Reading a nanobody interface, one swap at a time

Target, a TrmH family RNA methyltransferase from Caulobacteraceae: MSDFAPPVVILDKPQLAENIGAVARVMANFGLVDLRLVAPRDGWPQDRAWASASGADWVLDDLRVFDSVAEAVSDLE
Starting nanobody, numbered sequentially along the chain: QVQLQESGGGLVQAGDSLRLSCAASGRIDDETIMGWFRQAPGKEREFVAASFLKDYIADSVKGRFTISRNNAKNTVYLQMNSLKPEDTAVYYCVAIEVEKRPARRLLRVHPYWGQGTQVTVSS

A model of the two together, with the target as the first chain:
Amino acid sequence: MSDFAPPVVILDKPQLAENIGAVARVMANFGLVDLRLVAPRDGWPQDRAWASASGADWVLDDLRVFDSVAEAVSDLE
Amino acid sequence: QVQLQESGGGLVQAGDSLRLSCAASGRIDDETIMGWFRQAPGKEREFVAASFLKDYIADSVKGRFTISRNNAKNTVYLQMNSLKPEDTAVYYCVAIEVEKRPARRLLRVHPYWGQGTQVTVSS
């Protein structure tokens, strides 16, 4: 059975804001929209992430932050 | 866990071509997104190209740059043609390791960066 909903992307314990932005940029290239951060080491938001996302700001604008992977995937089947 | 090493940068003149290589020294499989970002002095790091299921090239370099990869050698390449002074930057290879959980519609990602290689295009 095909799953037509785009998958959710989890980024676990990111530190560099540029990593978060780069992931968002790549997600936008592949039509992925739901980014979740687990325990980002320097917290969130980080202004530098938007710079590296370049044209994928909406991914960063809507992302969610969680304390654990278990919480981040709690709404997934 | 993936270590990346870029090579092929250098000083060239406008109109020249360069080919950058990025070799990975860890486990890389067909579920890894390989790509390139660049950072000019005083500017933010920006997307250049990525290769996964298909290739994506930034609009600013479309038609001039192409990306390719050799999974057997864990290597990605950036072919840069018709170089312009505005292409001057440090070019960073990125590997985004993807763990798929299809039953949960989940991708866990782990980005890794190389140290960068300098490309300088003189006018």
């Amino acid at each position: 059975m095909s799953d037509f909903a785009p998958p959710v992307v989890i980024l676990d314990k990111p530190q560099l804001a540029e990593n978060i932005g780069a992931v968002a940029r790549v997600m936008a290239n592949f039509g992925l929209v739901d980014l979740r951060l687990v325990a980002p080491r320097d917290g969130w938001p980080q202004d530098r992430a938007w710079a590296s996302a370049s044209g994928a700001d909406w991914v960063l604008d809507d992302l969610r932050v969680f304390d654990s992977v278990a919480e981040a995937v709690s709404d997934l089947e | 866990q993936v270590q990346l090493q870029e090579s092929g940068g250098g000083l060239v003149q406008a109109g020249d071509s360069l080919r950058l290589s990025c070799a990975a020294s860890g486990r890389i499989d067909d579920e890894t997104i390989m790509g390139w970002f660049r950072q000019a002095p005083g500017k933010e790091r920006e997307f250049v190209a990525a290769s996964f299921l298909k290739d994506y090239i930034a609009d600013s370099v479309k038609g001039r740059f192409t990306i390719s990869r050799n999974n057997a050698k864990n290597t990605v390449y950036l072919q840069m043609n018709s170089l312009k002074p505005e292409d001057t930057a440090v070019y960073y290879c990125v590997a985004i390791e993807v763990e798929k959980r299809p039953a949960r519609r989940l991708l866990r990602v782990h980005p890794y960066w190389g140290q960068g290689t300098q490309v300088t295009v003189s006018s």

Every structure and every outcome described here is computed; none has been measured in an assay.

What happens if the starting nanobody takes Tyr56→Ala in CDR2, with Arg101→Leu and Val109→Ala in CDR3? Tyr56 hydrogen-bonds to the backbone of the target's Asn29 and touches Asn29 and Phe30 on a helix. Arg101 has no steady partner. Val109 lies against Val9 and Val23, while its backbone pairs with Ile10 on a strand. The variant is predicted to improve binding by a large margin, and all three swaps carry forward. Ala56 still meets Asn29 and Phe30, and Ala109 keeps the backbone pairing. The binder's Phe37 and Phe47 now reach Val26. Smaller side chains may allow a closer fit, but nothing here separates the three.

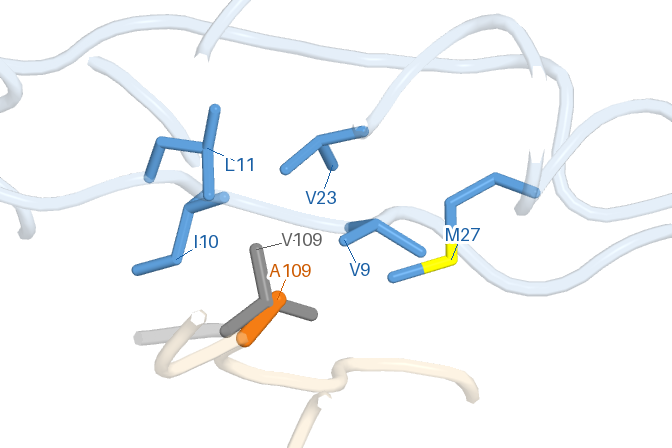
Val109→Ala beside the target's Val9, Ile10, Leu11, Val23 and Met27, with the old side chain gray, the new one orange and the target's residues blue. Each close-up shows one of several predicted models, with close polar atoms joined by dashes; the discussion ignores those that don't recur across predictions.

Can three neighbors in CDR3 change together: Leu106→Val, Leu107→Phe and Arg108→Thr? Leu106 sits on Val8, Val73 and Leu76; Leu107 touches Pro7 and Val9 and pairs through its backbone with Val8 and Ile10; Arg108 rests on Ile10. This variant ranks lower, so the incumbent stays. Val106 trades Val73 for Ile10, Phe107 keeps only its backbone bonds, and Thr108 still touches Ile10. These contacts alone don't show which swap is responsible.

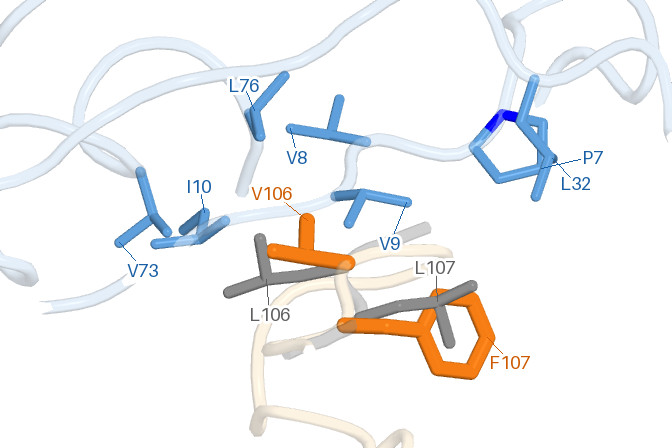
Leu106→Val and Leu107→Phe near the target's Pro7, Val8, Ile10, Val73 and Leu76.

And if Leu106→Val and Leu107→Phe are made again, with Arg108 left alone? The old contacts are those just described. Now predicted affinity is higher, and this pair joins the incumbent. Val106 keeps all three of its predecessor's partners, and Phe107 holds Pro7 and both backbone bonds. Since the two variants differ only at position 108, the comparison favors arginine over threonine there, perhaps because its positive charge suits the nearby Asp12.

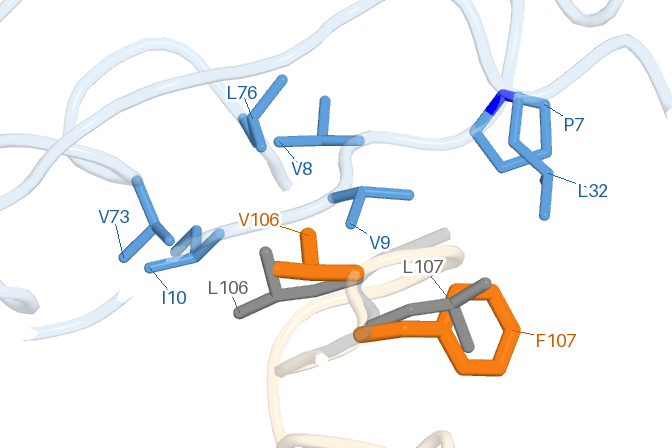
Leu106→Val and Leu107→Phe with Arg108 retained, near the target's Pro7, Val8, Val73 and Leu76.

Would a slightly larger side chain at 106 and a small polar one at 108 suit the strand? The swaps are Val106→Ile and Arg108→Ser. Val106 touches Val8, Val73 and Leu76, and Arg108 forms a salt bridge with Asp12. The variant is predicted to impair binding severely, and neither swap is kept. Ile106 gains Ile10 but loses Val8; Ser108 only grazes Ile10. The missing salt bridge is a plausible contributor, though the two swaps can't be told apart.

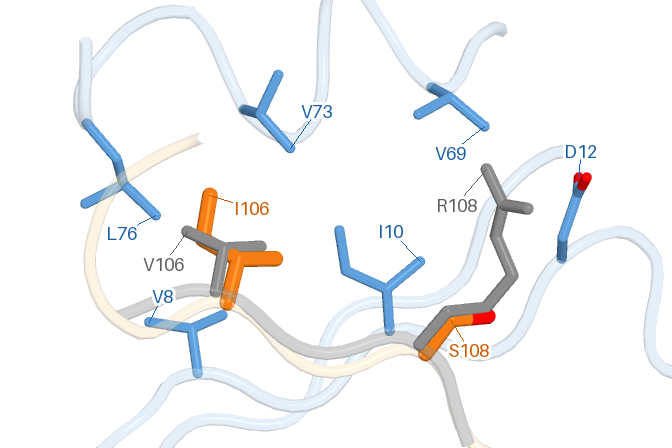
Val106→Ile and Arg108→Ser beside the target's Val8, Ile10, Asp12, Val73 and Leu76.

What of Ser51→Gly and Ala56→Val in CDR2, with Arg104→Ser in CDR3? Ser51 lightly touches Phe30, Ala56 meets Asn29 and Phe30, and Arg104 makes a salt bridge with Asp3. Predicted affinity is lower, and the incumbent is unchanged. Gly51 and Val56 keep the old contacts, whereas Ser104 merely brushes Glu77. Losing a charge opposite Asp3 may matter, but the loss can't be pinned on one swap.

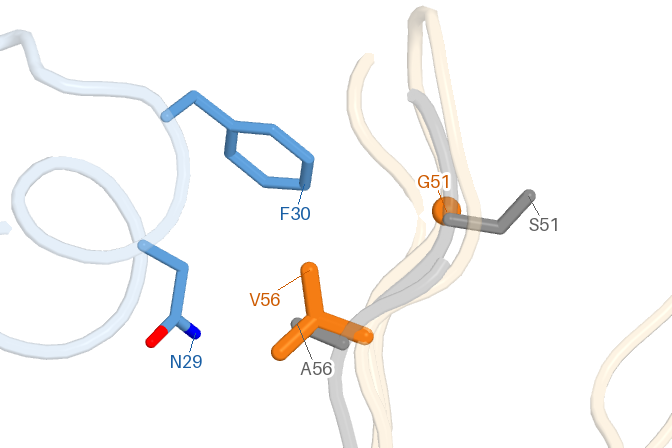
Ser51→Gly and Ala56→Val near the target's Asn29 and Phe30.

How does the interface take Phe52→Asn in CDR2, together with Ala109→Leu and Pro111→Thr in CDR3? Phe52 lies against Phe30, Ala109 bonds to Ile10 through its backbone, and Pro111 touches Val23. The variant is predicted to destabilize the complex, and strongly; it is set aside. Asn52 still contacts Phe30, Leu109 adds Val9, and Thr111 makes only a light touch on Val23. One likely factor is that polar asparagine offers Phe30 no aromatic partner.

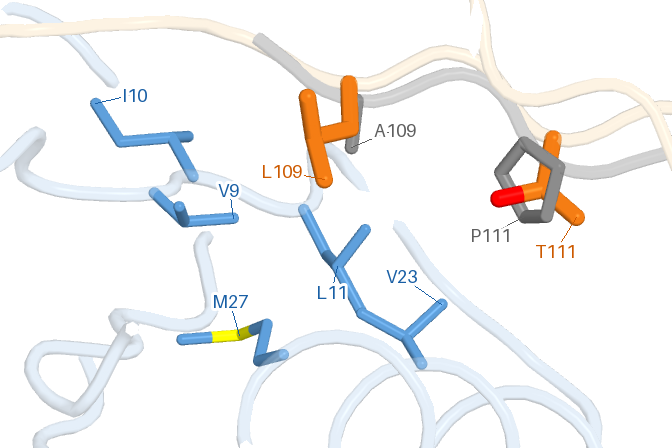
Ala109→Leu and Pro111→Thr near the target's Val9, Ile10, Leu11 and Val23.

Now consider Lys54→Arg in CDR2, with Val98→Leu and Ala103→Thr in CDR3. What do they offer? Lys54 touches Phe30, Val98 has no steady contact, and Ala103 brushes Val73 and Glu77. This variant ranks higher, and all three swaps enter the incumbent. Arg54 keeps Phe30 and adds a hydrogen bond to the backbone of Asn29; Leu98 lightly meets Met27 and Leu32; Thr103 settles on Val73. The extra hydrogen bond may help, though the gain belongs to the set.

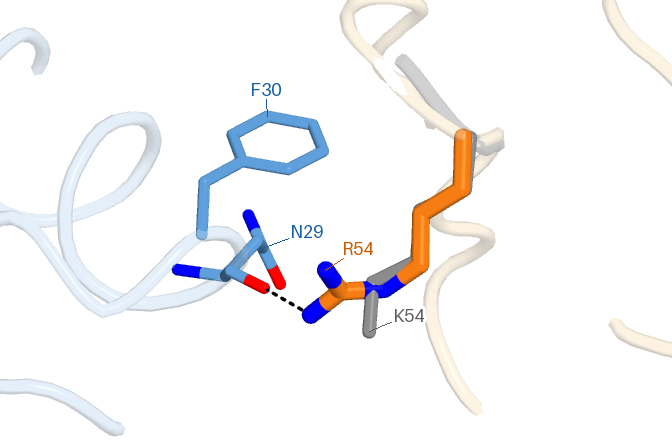
Lys54→Arg near the target's Asn29 and Phe30.

Are Arg54, Phe107 and Pro111 replaceable by plain hydrophobic residues? Take Arg54→Phe, Phe107→Ile and Pro111→Leu. Arg54 has its bond to Asn29 and its contact with Phe30, Phe107 touches Pro7, and Pro111 meets Leu11 and Val23. The variant is predicted to bind about as well as the incumbent, which stays in place. Phe54 retains only Phe30, Ile107 exchanges Pro7 for Val9 while keeping its backbone bonds, and Leu111 exchanges Leu11 for Asn19. Gains and losses may roughly cancel.

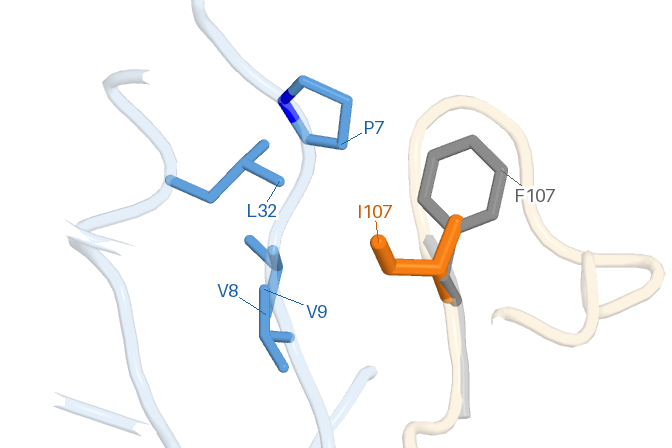
Phe107→Ile near the target's Pro7, Val8 and Val9.

What if Ile33 in CDR1 changes shape and CDR3 changes charge: Ile33→Leu, Leu98→Asp and Arg104→Lys? Ile33 touches Met27 and Phe30, Leu98 lightly meets Met27 and Leu32, and Arg104 now has no steady contact. Predicted affinity is far lower, so none of these is adopted. Leu33 contacts Val26 and Phe30, Asp98 and Lys104 touch nothing steadily, and the binder's Ile96 loses Val23 and Met27. A negative charge close to such greasy residues is a likely problem.

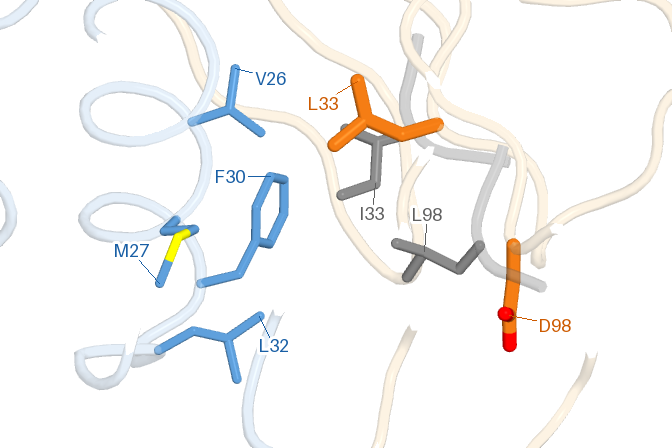
Ile33→Leu and Leu98→Asp near the target's Val26, Met27, Phe30 and Leu32.

Can Arg105 be exchanged for another positive residue while its neighbors grow? Here Thr103→Gln, Arg105→Lys and Val106→Phe come together. Thr103 touches Val73; Arg105 hydrogen-bonds to the backbone of Ala5, touches Pro7 and pairs through its own backbone with Val8; Val106 meets Val8, Ile10 and Val73. The variant is predicted to impair binding and is dropped. Lys105 keeps only the backbone pairing, Phe106 gives up Ile10 for Leu76, and Arg108 loses Asp12. Similar charge at 105 evidently doesn't preserve the modelled contacts, but the share of each swap is unknown.

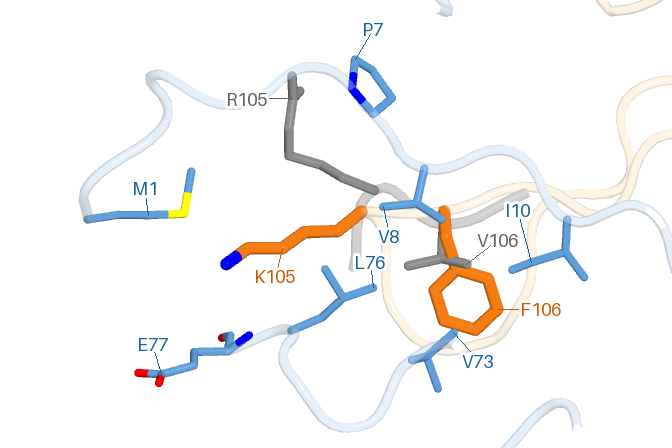
Arg105→Lys and Val106→Phe near the target's Pro7, Val8, Ile10, Val73 and Leu76.

Suppose positions 108 and 109 both become isoleucine: Arg108→Ile and Ala109→Ile. Arg108 holds Asp12 by contact and salt bridge, and Ala109 has its backbone bond with Ile10. In the predictions this makes little difference, and the incumbent remains. Ile108 just brushes Ile10 and Val69, while Ile109 gains Val9, Leu11 and Met27 without losing the backbone bond. Those new hydrophobic contacts may offset the lost salt bridge.

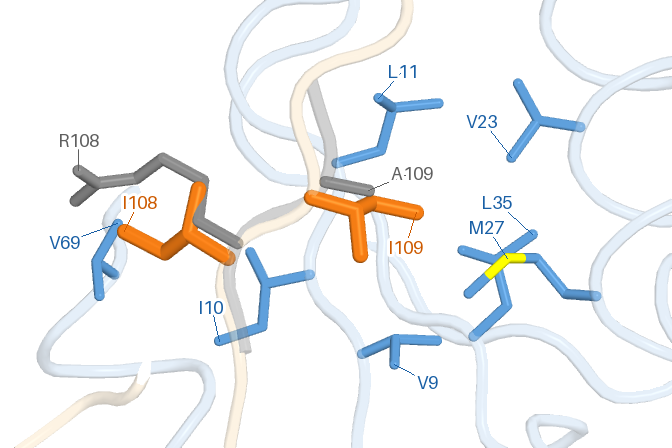
Arg108→Ile and Ala109→Ile near the target's Val9, Ile10, Leu11, Met27 and Val69.

Does bulk help at 56 and 105, through Ala56→Ile and Arg105→Trp? Ala56 touches Asn29 and Phe30; Arg105 has the contacts with Ala5, Pro7 and Val8 already described. This one ranks lower and isn't carried forward. Ile56 keeps both partners, and Trp105 keeps Pro7 and the backbone pairing but loses the hydrogen bond to Ala5's backbone. That loss could explain part of the drop.

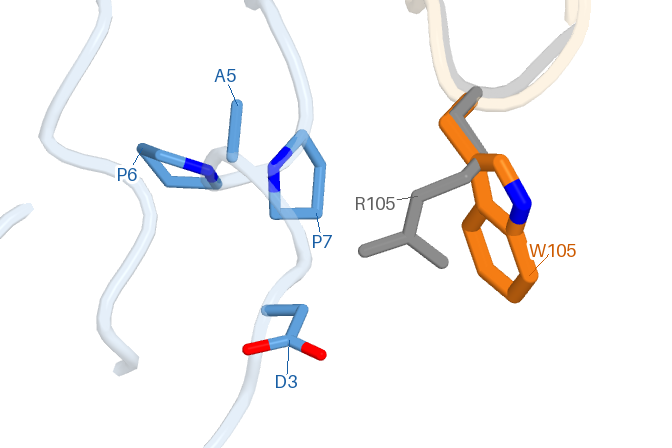
Arg105→Trp near the target's Asp3, Ala5, Pro6 and Pro7.

What do larger or more flexible side chains do along the helix? The swaps are Ser51→Met, Ala56→Trp and Ile96→Met. Ser51 lightly touches Phe30, Ala56 meets Asn29 and Phe30, and Ile96 in CDR3 reaches Val23, Val26 and Met27. The variant is predicted to weaken the complex greatly, leaving the incumbent as it was. Met51 adds nothing, Trp56 loses Phe30, and Met96 retains only Val23. Tryptophan's size may be hard to fit, though Ile96→Met could be equally to blame.

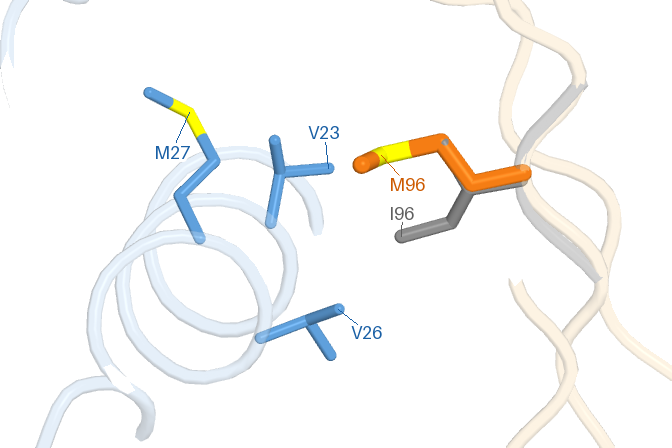
Ile96→Met near the target's Val23, Val26 and Met27.

Can CDR3 tolerate Thr103→Ser, Arg104→Pro and Arg108→Thr at once? Thr103 touches Val73, Arg104 has no steady contact, and Arg108 grips Asp12. Binding is predicted to be worse, and the swaps are discarded. Ser103 only skims Val73, Pro104 touches nothing steadily, and Thr108 turns to Ile10. Threonine carries no charge for Asp12, a likely part of the cost.

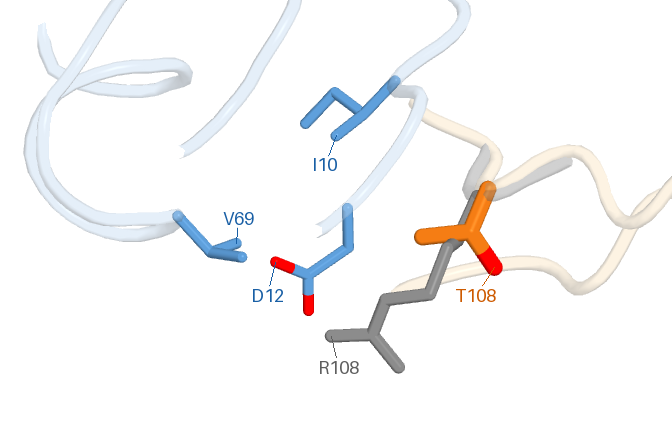
Arg108→Thr near the target's Ile10, Asp12 and Val69.

Might aromatic rings at 33 and 54 pair well with Phe30, if Ile96 is also trimmed? This is Ile33→Tyr, Arg54→Trp and Ile96→Val. Ile33 touches Met27 and Phe30, Arg54 has Asn29's backbone and Phe30, and Ile96 spans Val23, Val26 and Met27. The variant ranks much lower and is rejected. Tyr33 even gains a hydrogen bond to Asn29, and Trp54 keeps its predecessor's contacts, but Val96 barely reaches Val26. Valine's shorter side chain may leave that patch poorly filled.

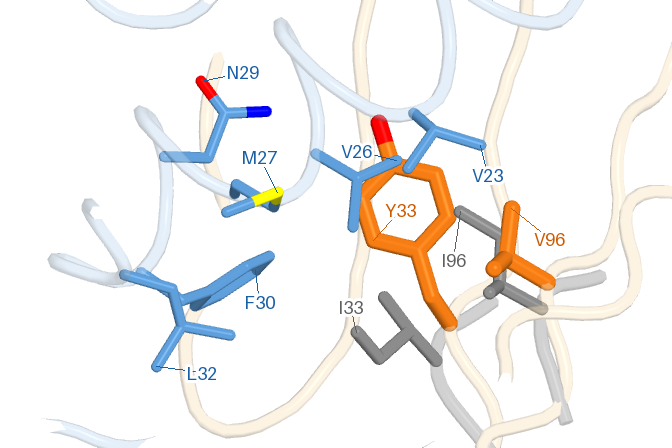
Ile33→Tyr and Ile96→Val near the target's Val23, Val26, Met27, Asn29 and Phe30.

Is any hydrophobic residue good enough at 52? Try Phe52→Val with Leu101→Ile. Phe52 lies on Phe30, and Leu101 lightly touches Ile10 and Val69. The pair is predicted to destabilize the complex by a wide margin, so Phe52 and Leu101 stay. Val52 still contacts Phe30, but Ile33 loses Phe30 and Arg54 loses its hydrogen bond. Valine lacks phenylalanine's size and aromatic ring, which probably matters here.

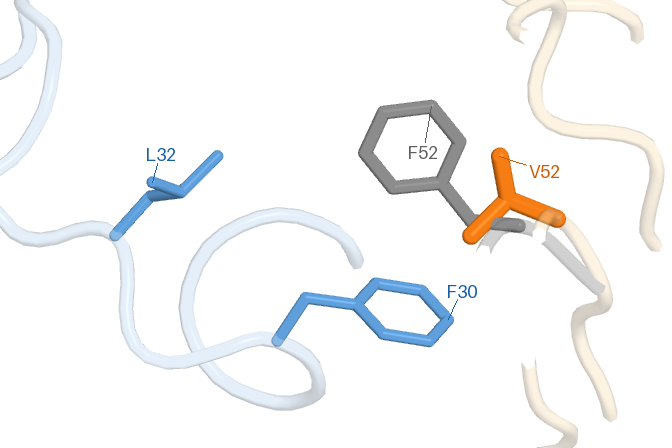
Phe52→Val near the target's Phe30 and Leu32.

And would a bigger ring at 96, with a leucine nearby, fill the groove better? The swaps are Ile96→Phe and Pro102→Leu. Ile96 touches Val23, Val26 and Met27; Pro102 has no steady contact. Predicted affinity is lower, and the incumbent stands. Phe96 keeps all three partners and Leu102 gains Val73, yet Thr103 and Val106 both lose Val73. Leu102 may be displacing its neighbors.

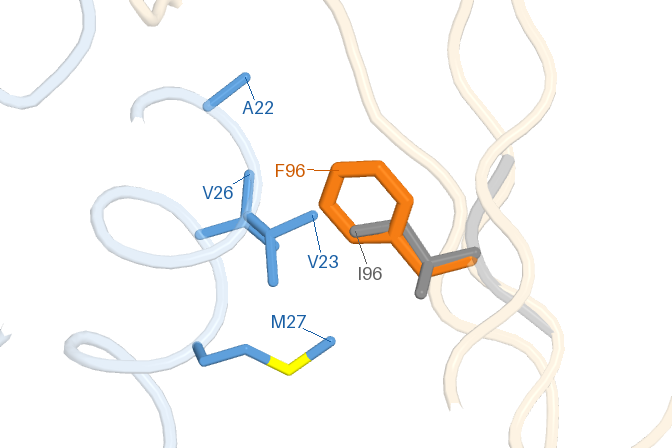
Ile96→Phe near the target's Ala22, Val23, Val26 and Met27.

So which design is best overall? It is the one completed by Lys54→Arg, Val98→Leu and Ala103→Thr, on top of Tyr56→Ala, Arg101→Leu, Val109→Ala, Leu106→Val and Leu107→Phe. It ranks far higher than the starting nanobody.

Best design: QVQLQESGGGLVQAGDSLRLSCAASGRIDDETIMGWFRQAPGKEREFVAASFLRDAIADSVKGRFTISRNNAKNTVYLQMNSLKPEDTAVYYCVAIELEKLPTRRVFRAHPYWGQGTQVTVSS

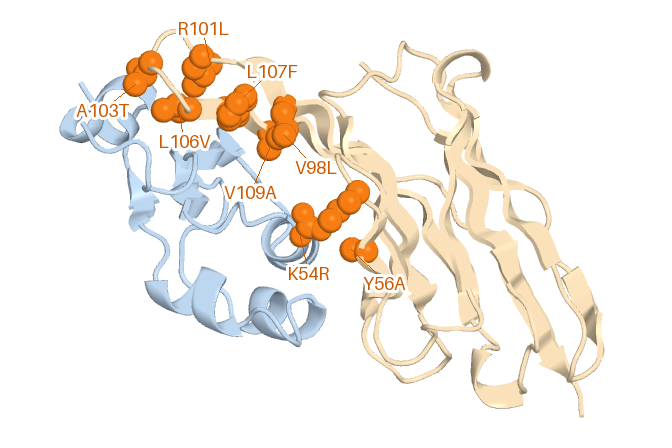
The whole final complex, with the target pale blue, the binder pale orange and the side chains that differ from the start shown as orange spheres.

What, then, does this target want from a binder? The predictions favor a hydrophobic face against the helix residues Val23, Val26, Met27 and Phe30. Phe52 looks important, since both variants that replace it fall far, though always with other swaps. Ile96 seems well sized: methionine, valine and phenylalanine all accompany losses. Ile33 is also best left alone, on similarly shared evidence. At 56, small alanine is favored over valine, isoleucine and tryptophan, while at 54 arginine can add a hydrogen bond, though phenylalanine appears in a variant that holds level.

Along the strand, the backbone pairing of 105, 107 and 109 with Val8 and Ile10 persists through every swap there, so side chains must fit around it. Valine suits 106, and 107 accepts phenylalanine or perhaps isoleucine. Arg105 is favored over lysine and tryptophan. Arg108 has the clearest support, against threonine, yet isoleucine at 108 and 109 together is tolerated. What to avoid is a negative charge near Met27 and Leu32, polar or undersized replacements for Phe52, and bulk at 56, each a lesson from combined swaps and so a tentative one.